# Reading a nanobody interface, mutation by mutation

The target is a FeoA family protein from Halanaerobium.

Target sequence: MQLQKKLSLKNIPENSEAEILYVPEHSLLAPLGLRKGKKIKILSSQAWNGPLVVEIEGRQIALAKDIAKDILVRHEVLTHAAI

Starting nanobody, numbered sequentially along the chain: QVQLQESGGGLVQAGGSLRLSCAASGNISSFDVMGWYRQAPGKEREFVAGISDSATSYADSVKGRFTISRDNAKNTVYLQMNSLKPEDTAVYYCAALNISRGKEYWGQGTQVTVSS

Here is the predicted structure of the unmutated complex.
Amino acid sequence: MQLQKKLSLKNIPENSEAEILYVPEHSLLAPLGLRKGKKIKILSSQAWNGPLVVEIEGRQIALAKDIAKDILVRHEVLTHAAI
Amino acid sequence: QVQLQESGGGLVQAGGSLRLSCAASGNISSFDVMGWYRQAPGKEREFVAGISDSATSYADSVKGRFTISRDNAKNTVYLQMNSLKPEDTAVYYCAALNISRGKEYWGQGTQVTVSS
């Protein structure tokens, strides 16, 4: 059994990769590569509530946490259940 | 203060063409994306087209008929609408986004009416 963890992009750890599952009706994000099915990597997250730095399609983008909180991603966490 | 002003709307017969313009003014150096939404009577506002420095994107209902372009020197975005259909009748809104600050900007809209 494989558990998929749906998380806000805001909460994905630095140096992690995730797959975008949902982007809000703000479809102006699409020309930036922020679309369902795209892969995204968190390069840094600033403690003072500044923007996330992410990599998507080979580009680095500074993304406000207010925008990121509404983007849902799959961070594959393979849970190895010992039986 | 940022302002977006649409122009170019009007009445056109089915099969015709229109070009919409959206001029941005104010502190605009920080827009990452500009584009167009539309809202028909009794319907939800829907995305039409968007443009960034790296790509364009279109709603499926307008692909092949509409073309978005940008003139960075004039801070203006255009929507060329060809092969217009009555279902394209809507108020068209220009929108812009600053992604690092999470700021959205909206124009007041321009009416497009396509008669059969």

All structures and binding outcomes here come from computation, and none from experiment.

## Round 1: I99G

What happens when I99, in the binder's CDR3, becomes glycine?

Prediction: The modelled interface deteriorates, so the starting design remains the parent.

The isoleucine rests against target L32, I61 and I67. Glycine keeps the backbone hydrogen bond to target A64 but has no side chain to cover these hydrophobic residues, which probably explains the loss. Elsewhere, binder S100 gains a backbone hydrogen bond to target A62, while binder S54 loses its bond to target P31.

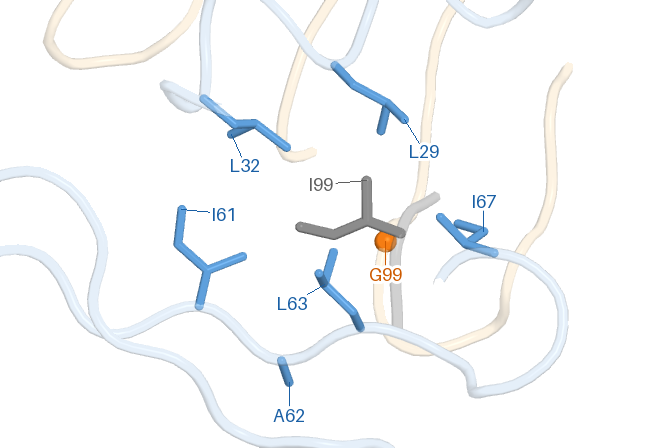
I99G near target L32, I61 and I67, with the old side chain gray, the new one orange and target residues blue. Throughout, dashed lines are the polar contacts of just the one model drawn; the description keeps to bonds found in a majority of the models.

## Round 2: S52E and G102R

How does the binder fare with S52E in CDR2 and G102R in CDR3?

Prediction: The modelled interface deteriorates sharply, and neither mutation is kept.

In the parent, S52 lies against target P31 and hydrogen-bonds to its backbone, while G102 only grazes target A64 and I67. The variant cannot be placed reliably on the target. Either long, charged side chain could crowd the space a small residue occupied.

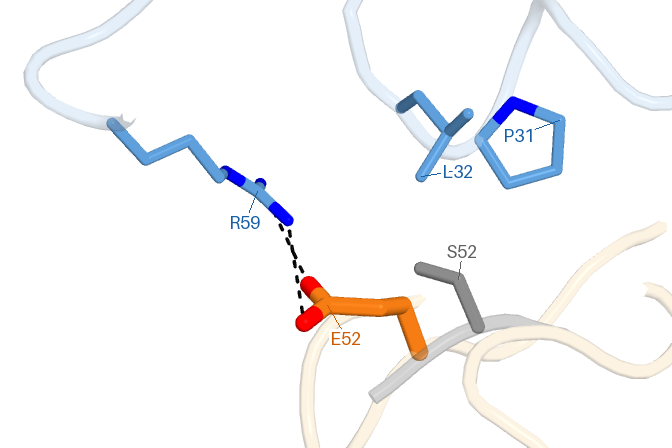
S52E beside target P31, L32 and R59.

## Round 3: F31I and S57D

What follows from F31I in CDR1 together with S57D in CDR2?

Prediction: The modelled interface improves, and this variant becomes the parent.

Binder position 31 makes no lasting contact as either residue. D57 keeps the serine's contacts with target A30 and P31 and adds a salt bridge to target R35, while binder F47 loses touch with target S27. Pairing opposite charges is a plausible source of the gain, though an indirect effect of F31I cannot be excluded.

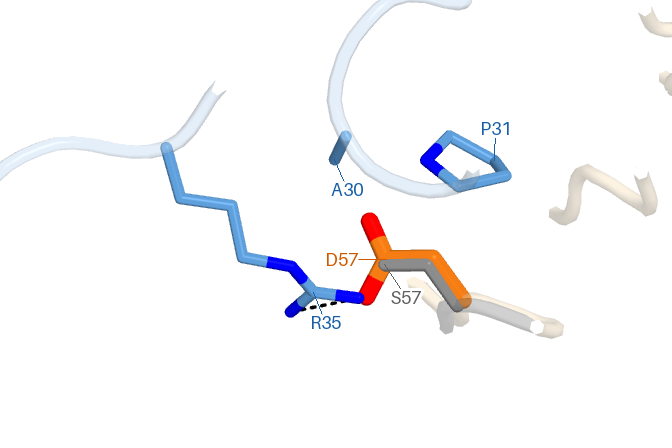
S57D with target A30, P31 and R35.

## Round 4: E104Q

Does it matter if CDR3 exchanges a glutamate for its neutral amide, E104Q?

Prediction: A large improvement appears in the modelled interface, and Q104 is carried forward.

E104 hydrogen-bonds to target H26 in the starting design but has no stable partner in the current parent. Q104 just brushes target L28. Framework residue F47 gains a backbone hydrogen bond to target H26, while binder Y37 loses its bond to target L28 and binder L97 leaves target I67.

These small shifts hardly explain so large a gain. One possibility is that an unpaired charge is costly beside a hydrophobic residue such as L28.

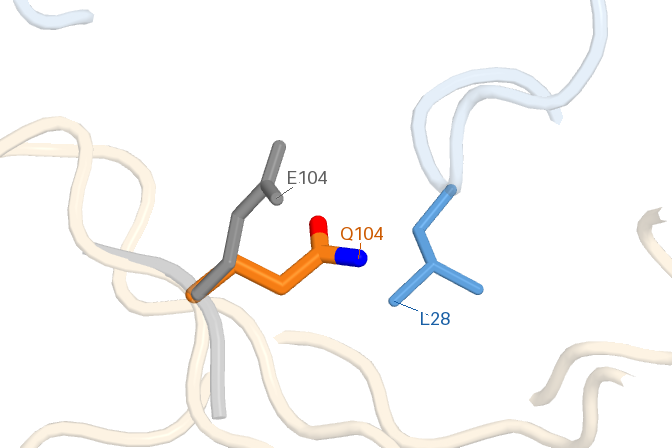
E104Q next to target L28.

## Round 5: S54T and A55N

What do the neighbouring CDR2 mutations S54T and A55N do?

Prediction: The modelled interface is essentially unchanged, and the parent stays.

S54 is at the fringe of target P31 and R59. Threonine hydrogen-bonds to the P31 backbone and leans on R59, while N55 touches P31 just as alanine does. An added hydrogen bond need not help, perhaps because it replaces one made with water.

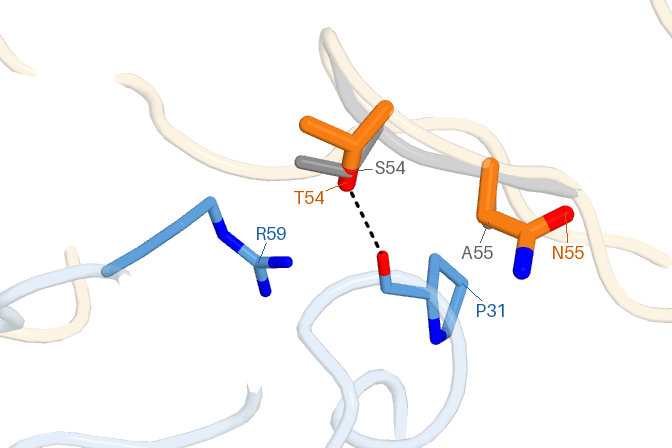
S54T and A55N near target P31 and R59.

## Round 6: A55N

And what does A55N do alone?

Prediction: The modelled interface holds about level, so A55 is retained.

Asparagine preserves the contact with target P31. Binder E46 now meets target H26 and binder S52 meets target L32, without evident benefit. Position 55 seems to have room for an amide, and comparison with round 5 suggests that S54T also matters little.

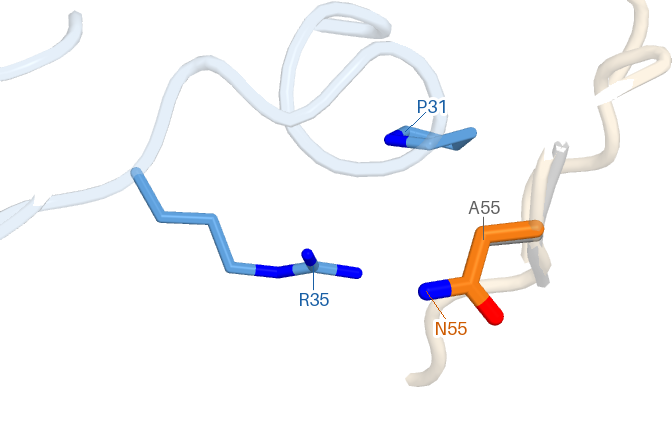
A55N with target P31 and R35.

## Round 7: S54W and S100T

What is the effect of S54W in CDR2 combined with S100T in CDR3?

Prediction: The modelled interface improves, and both mutations enter the parent.

Where S54 scarcely reaches the target, tryptophan lies against target L32 and R59. Its broad ring suits both a leucine and the long side chain of an arginine. T100 still contacts and hydrogen-bonds to target A62, and with its extra methyl group also reaches target P51. Both mutations plausibly bury more surface, and their shares of the gain cannot be separated.

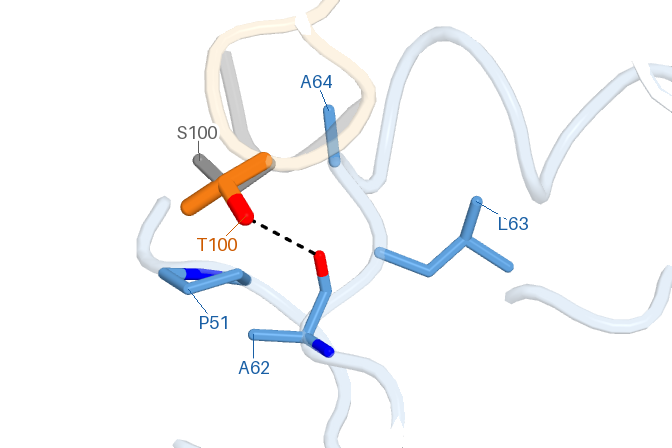
S100T among target P51, A62, L63 and A64.

## Round 8: S52G and Q104E

How does the parent respond to S52G in CDR2 and Q104E in CDR3?

Prediction: There is a steep deterioration in the modelled interface, and the pair is discarded.

Glycine gives up the serine's hydrogen bond and most of its contact with target P31. E104 loses the glutamine's contact with target L28, and binder F47 detaches from target H26. Binder I99 also leaves target L29, although binder A55 gains a backbone bond to P31 and binder L97 regains target I67. Round 4 makes the restored charge a suspect, but the missing hydroxyl may contribute too.

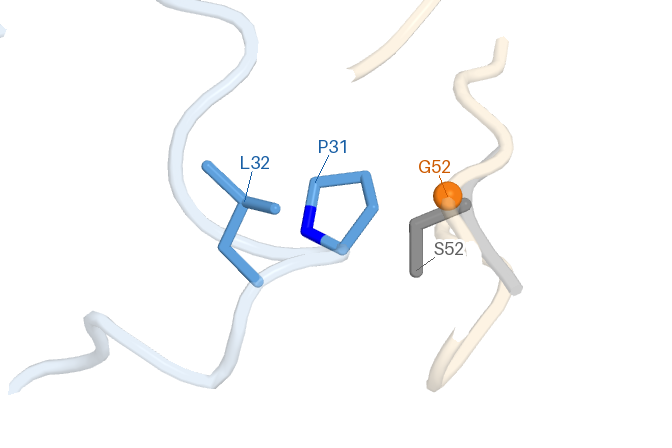
S52G beside target P31 and L32.

## Round 9: I99L and Q104E

What if two CDR3 mutations, I99L and Q104E, are combined?

Prediction: The modelled interface deteriorates greatly, leaving the parent in place.

I99 by now nestles among target L29, L32, I61, L63 and I67. Leucine, the same size but branched differently, keeps only L32, L63 and the backbone bond to A64. Again E104 finds no partner, and binder F47 loses its hydrogen bond to target H26. Shape may matter at 99, but Q104E could account for much of the decline.

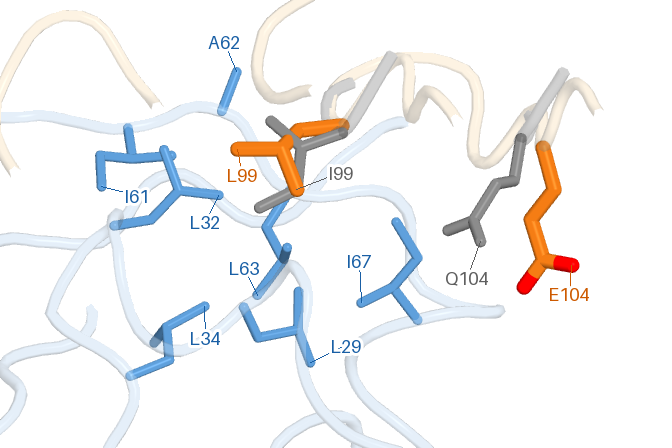
I99L and Q104E, with target residues including L29, L32, I61, L63 and I67.

## Round 10: D57K and T100S

What comes of D57K in CDR2 alongside T100S in CDR3?

Prediction: A large deterioration of the modelled interface follows, so D57 and T100 stay.

In this parent D57 touches target A30 and P31, though its earlier salt bridge is no longer evident. Lysine keeps those contacts but brings a positive charge close to target R35. S100 holds on to target A62 and loses P51. In the framework, F47 leaves target H26 while Y37 bonds to the backbone of target S27 and L28. Charge repulsion and reduced packing are both reasonable explanations.

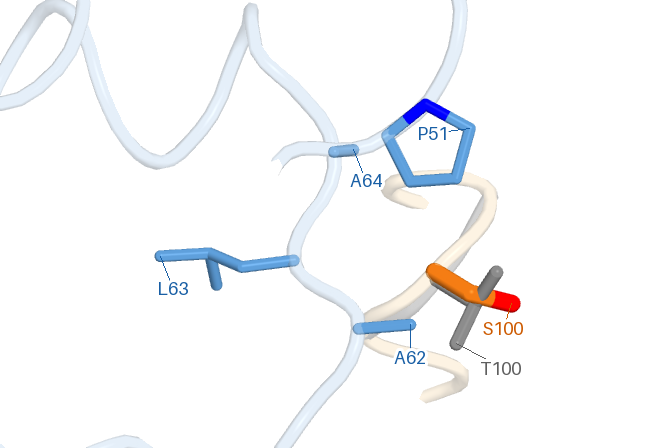
T100S with target P51, A62, L63 and A64.

## Round 11: M34E and G50D

What do two acidic residues, M34E in CDR1 and G50D in CDR2, bring?

Prediction: The modelled interface deteriorates severely, and the parent is unchanged.

M34 lightly touches target L28, and G50 skims L28 and P31. No dependable binding arrangement emerges for the variant. Charges probably suit this nonpolar patch poorly, and since residue 34 usually points into a nanobody's core, glutamate could also disturb the fold.

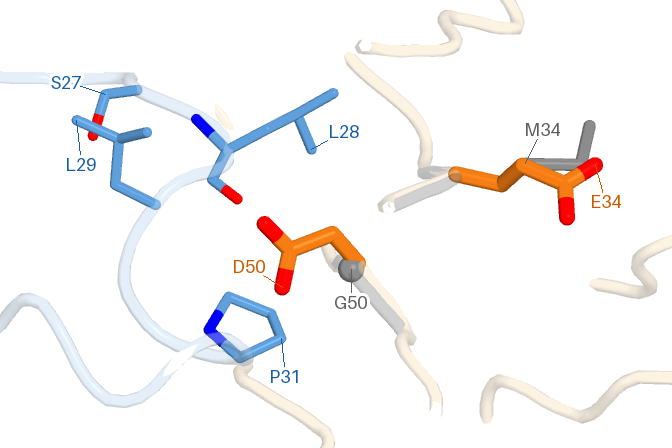
G50D and M34E laid onto the parent's pose, near target S27, L28, L29 and P31.

## Round 12: W54T and A55V

How does CDR2 do with W54T and A55V?

Prediction: The modelled interface suffers a major deterioration, and both mutations are dropped.

T54 has no persistent target contact, so the ring's hold on target L32 and R59 is gone. V55 still meets target P31. Binder F47 loses its hydrogen bond to target H26, while binder Y37 gains one to target L28. Losing the tryptophan is the more visible explanation, but valine is not tested alone.

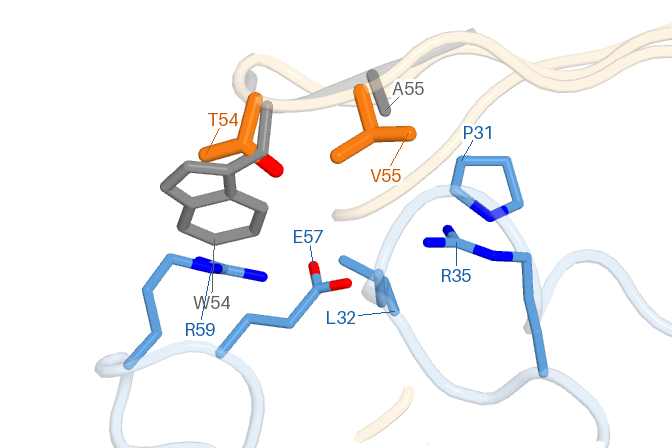
W54T and A55V near target P31, L32, R35 and R59.

## Round 13: G35D and S52R

What results from pairing G35D in CDR1 with S52R in CDR2?

Prediction: The modelled interface deteriorates steeply, and the parent stands.

G35 sits just within reach of target L28, and S52 bonds to the backbone of target P31. The variant's position on the target is uncertain, so its contacts cannot be read. Aspartate would put a charge near the leucine, and arginine may be too long for the serine's place.

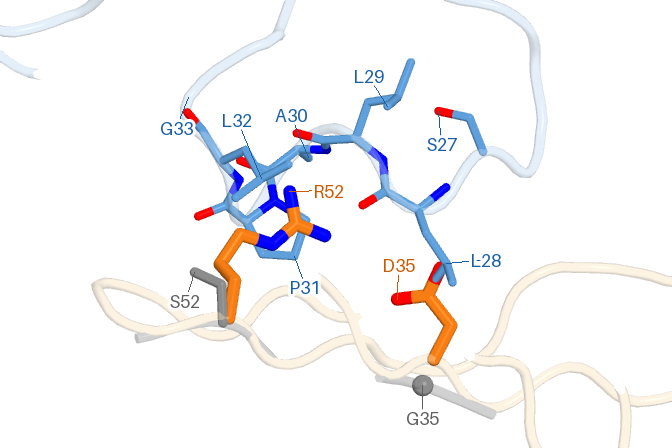
S52R and G35D laid onto the parent's pose, along target S27 to G33.

## Round 14: V33I and G35M

What about two hydrophobic mutations in CDR1, V33I and G35M?

Prediction: Deterioration of the modelled interface is large, and neither is adopted.

V33 fits against target L28, P31 and L32, with G35 close to L28. The model finds no convincing placement for the variant. Since neither mutation adds charge, excess bulk is the likelier problem. A residue that hardly touches the target, like G35, may be leaving it necessary room.

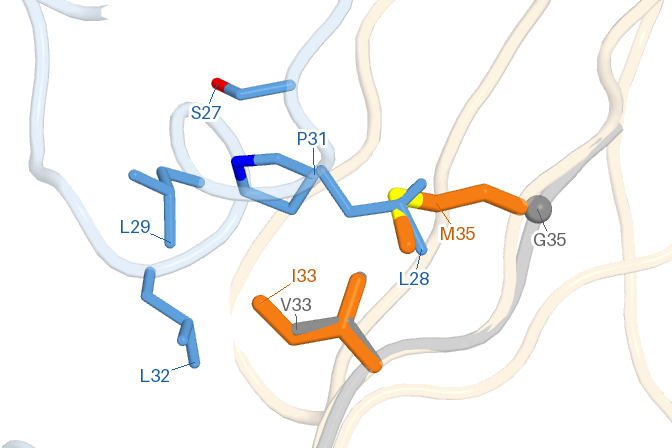
V33I and G35M laid onto the parent's pose, near target L28, P31 and L32.

## Round 15: S52D and A55L

Where do S52D and A55L, both in CDR2, take the design?

Prediction: The modelled interface deteriorates substantially, so the parent is retained.

Both original residues lie against target P31, and the variant has no trustworthy bound structure. Serine can donate a hydrogen bond to a backbone carbonyl, which a charged aspartate cannot do. Leucine might add crowding, although position 55 tolerates asparagine.

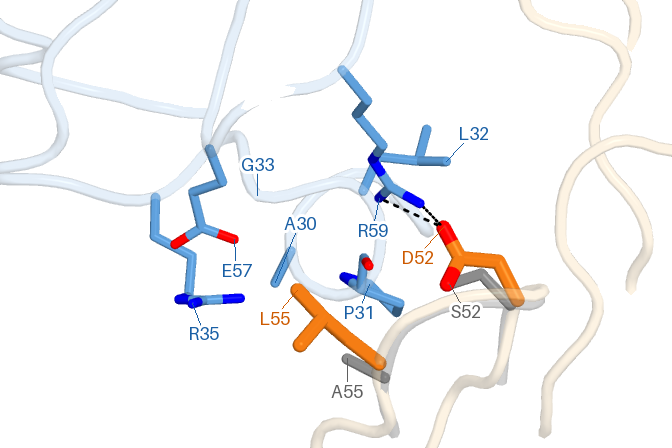
S52D and A55L near target A30, P31, L32 and R35.

## Round 16: G50L and R101I

What changes with G50L in CDR2 and R101I in CDR3?

Prediction: Here the modelled interface deteriorates heavily, and the variant is set aside.

G50 has only glancing contact with target L28 and P31, as R101 has with target A64. The variant cannot be positioned with confidence. Together with round 11, this suggests little space at position 50, though each of those mutations comes with a partner that could be responsible.

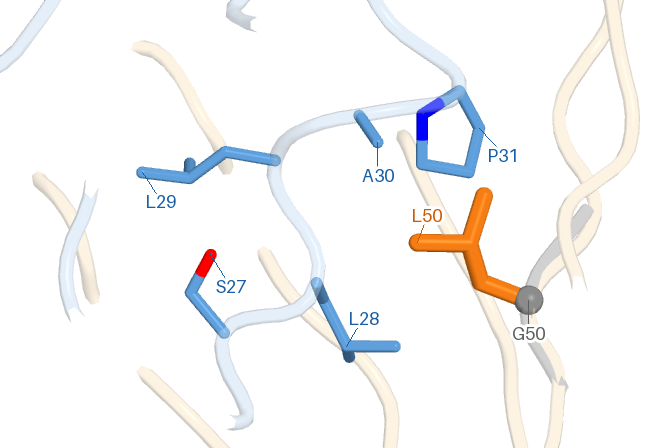
G50L laid onto the parent's pose, along target S27 to P31.

## Round 17: S52L

What does S52L in CDR2 do by itself?

Prediction: The modelled interface deteriorates sharply, and S52 stays.

Leucine touches target P31 and L32 but cannot make the serine's hydrogen bond. Binder A55 loses P31, F47 trades target H26 for A30, and Y37 bonds to the backbone of target S27 and L28, suggesting that the binder shifts. This single mutation shows that position 52 matters in the model. A need for a small hydrogen-bond donor would fit all the replacements tried: glutamate, glycine, arginine, aspartate and leucine.

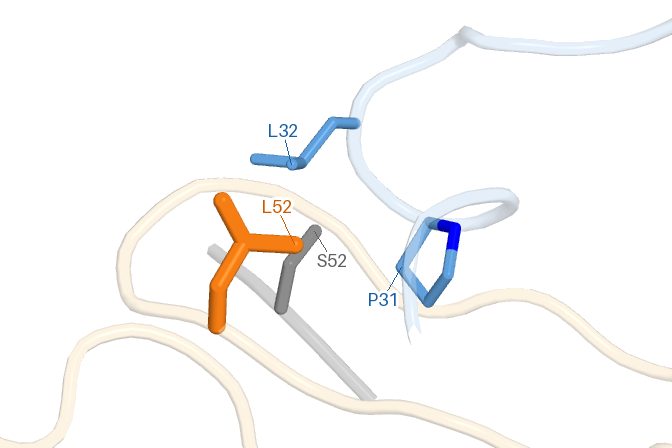
S52L beside target P31 and L32.

## The best design

The best design is the parent from round 7, carrying F31I, S54W, S57D, S100T and E104Q. Its modelled interface is confidently predicted and greatly improved over the start.

Final sequence: QVQLQESGGGLVQAGGSLRLSCAASGNISSIDVMGWYRQAPGKEREFVAGISDWATDYADSVKGRFTISRDNAKNTVYLQMNSLKPEDTAVYYCAALNITRGKQYWGQGTQVTVSS

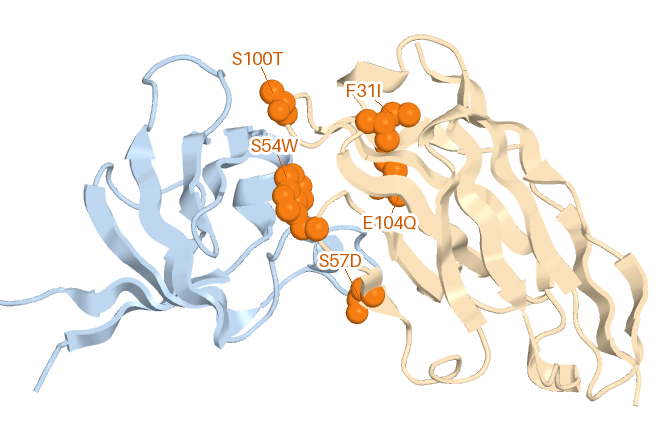
The whole final complex, with the target pale blue, the binder pale orange and side chains that differ from the start as orange spheres.

## What this target wants from a binder

The predictions favor close hydrophobic cover of the target's L28 to L32 stretch and the neighbouring I61, L63 and I67. Binder V33 and L97 meet L28, while I99 spans the patch and bonds through its backbone to target A64. Framework residues Y37, E46 and F47 hold target H26.

They favor serine at binder 52, bonded to the backbone of target P31, and neutral glutamine over glutamate at 104. With less certainty, because these mutations come in pairs, they favor tryptophan at 54 against target L32 and R59, aspartate at 57 near target R35, and threonine at 100 against target P51 and A62. Position 55 accepts alanine or asparagine.

The models argue against removing the side chain at 99 or replacing S52. They also suggest avoiding a positive charge near target R35, and added bulk or charge at binder 33, 34, 35 and 50, where the target's L28 appears to need both room and nonpolar surroundings.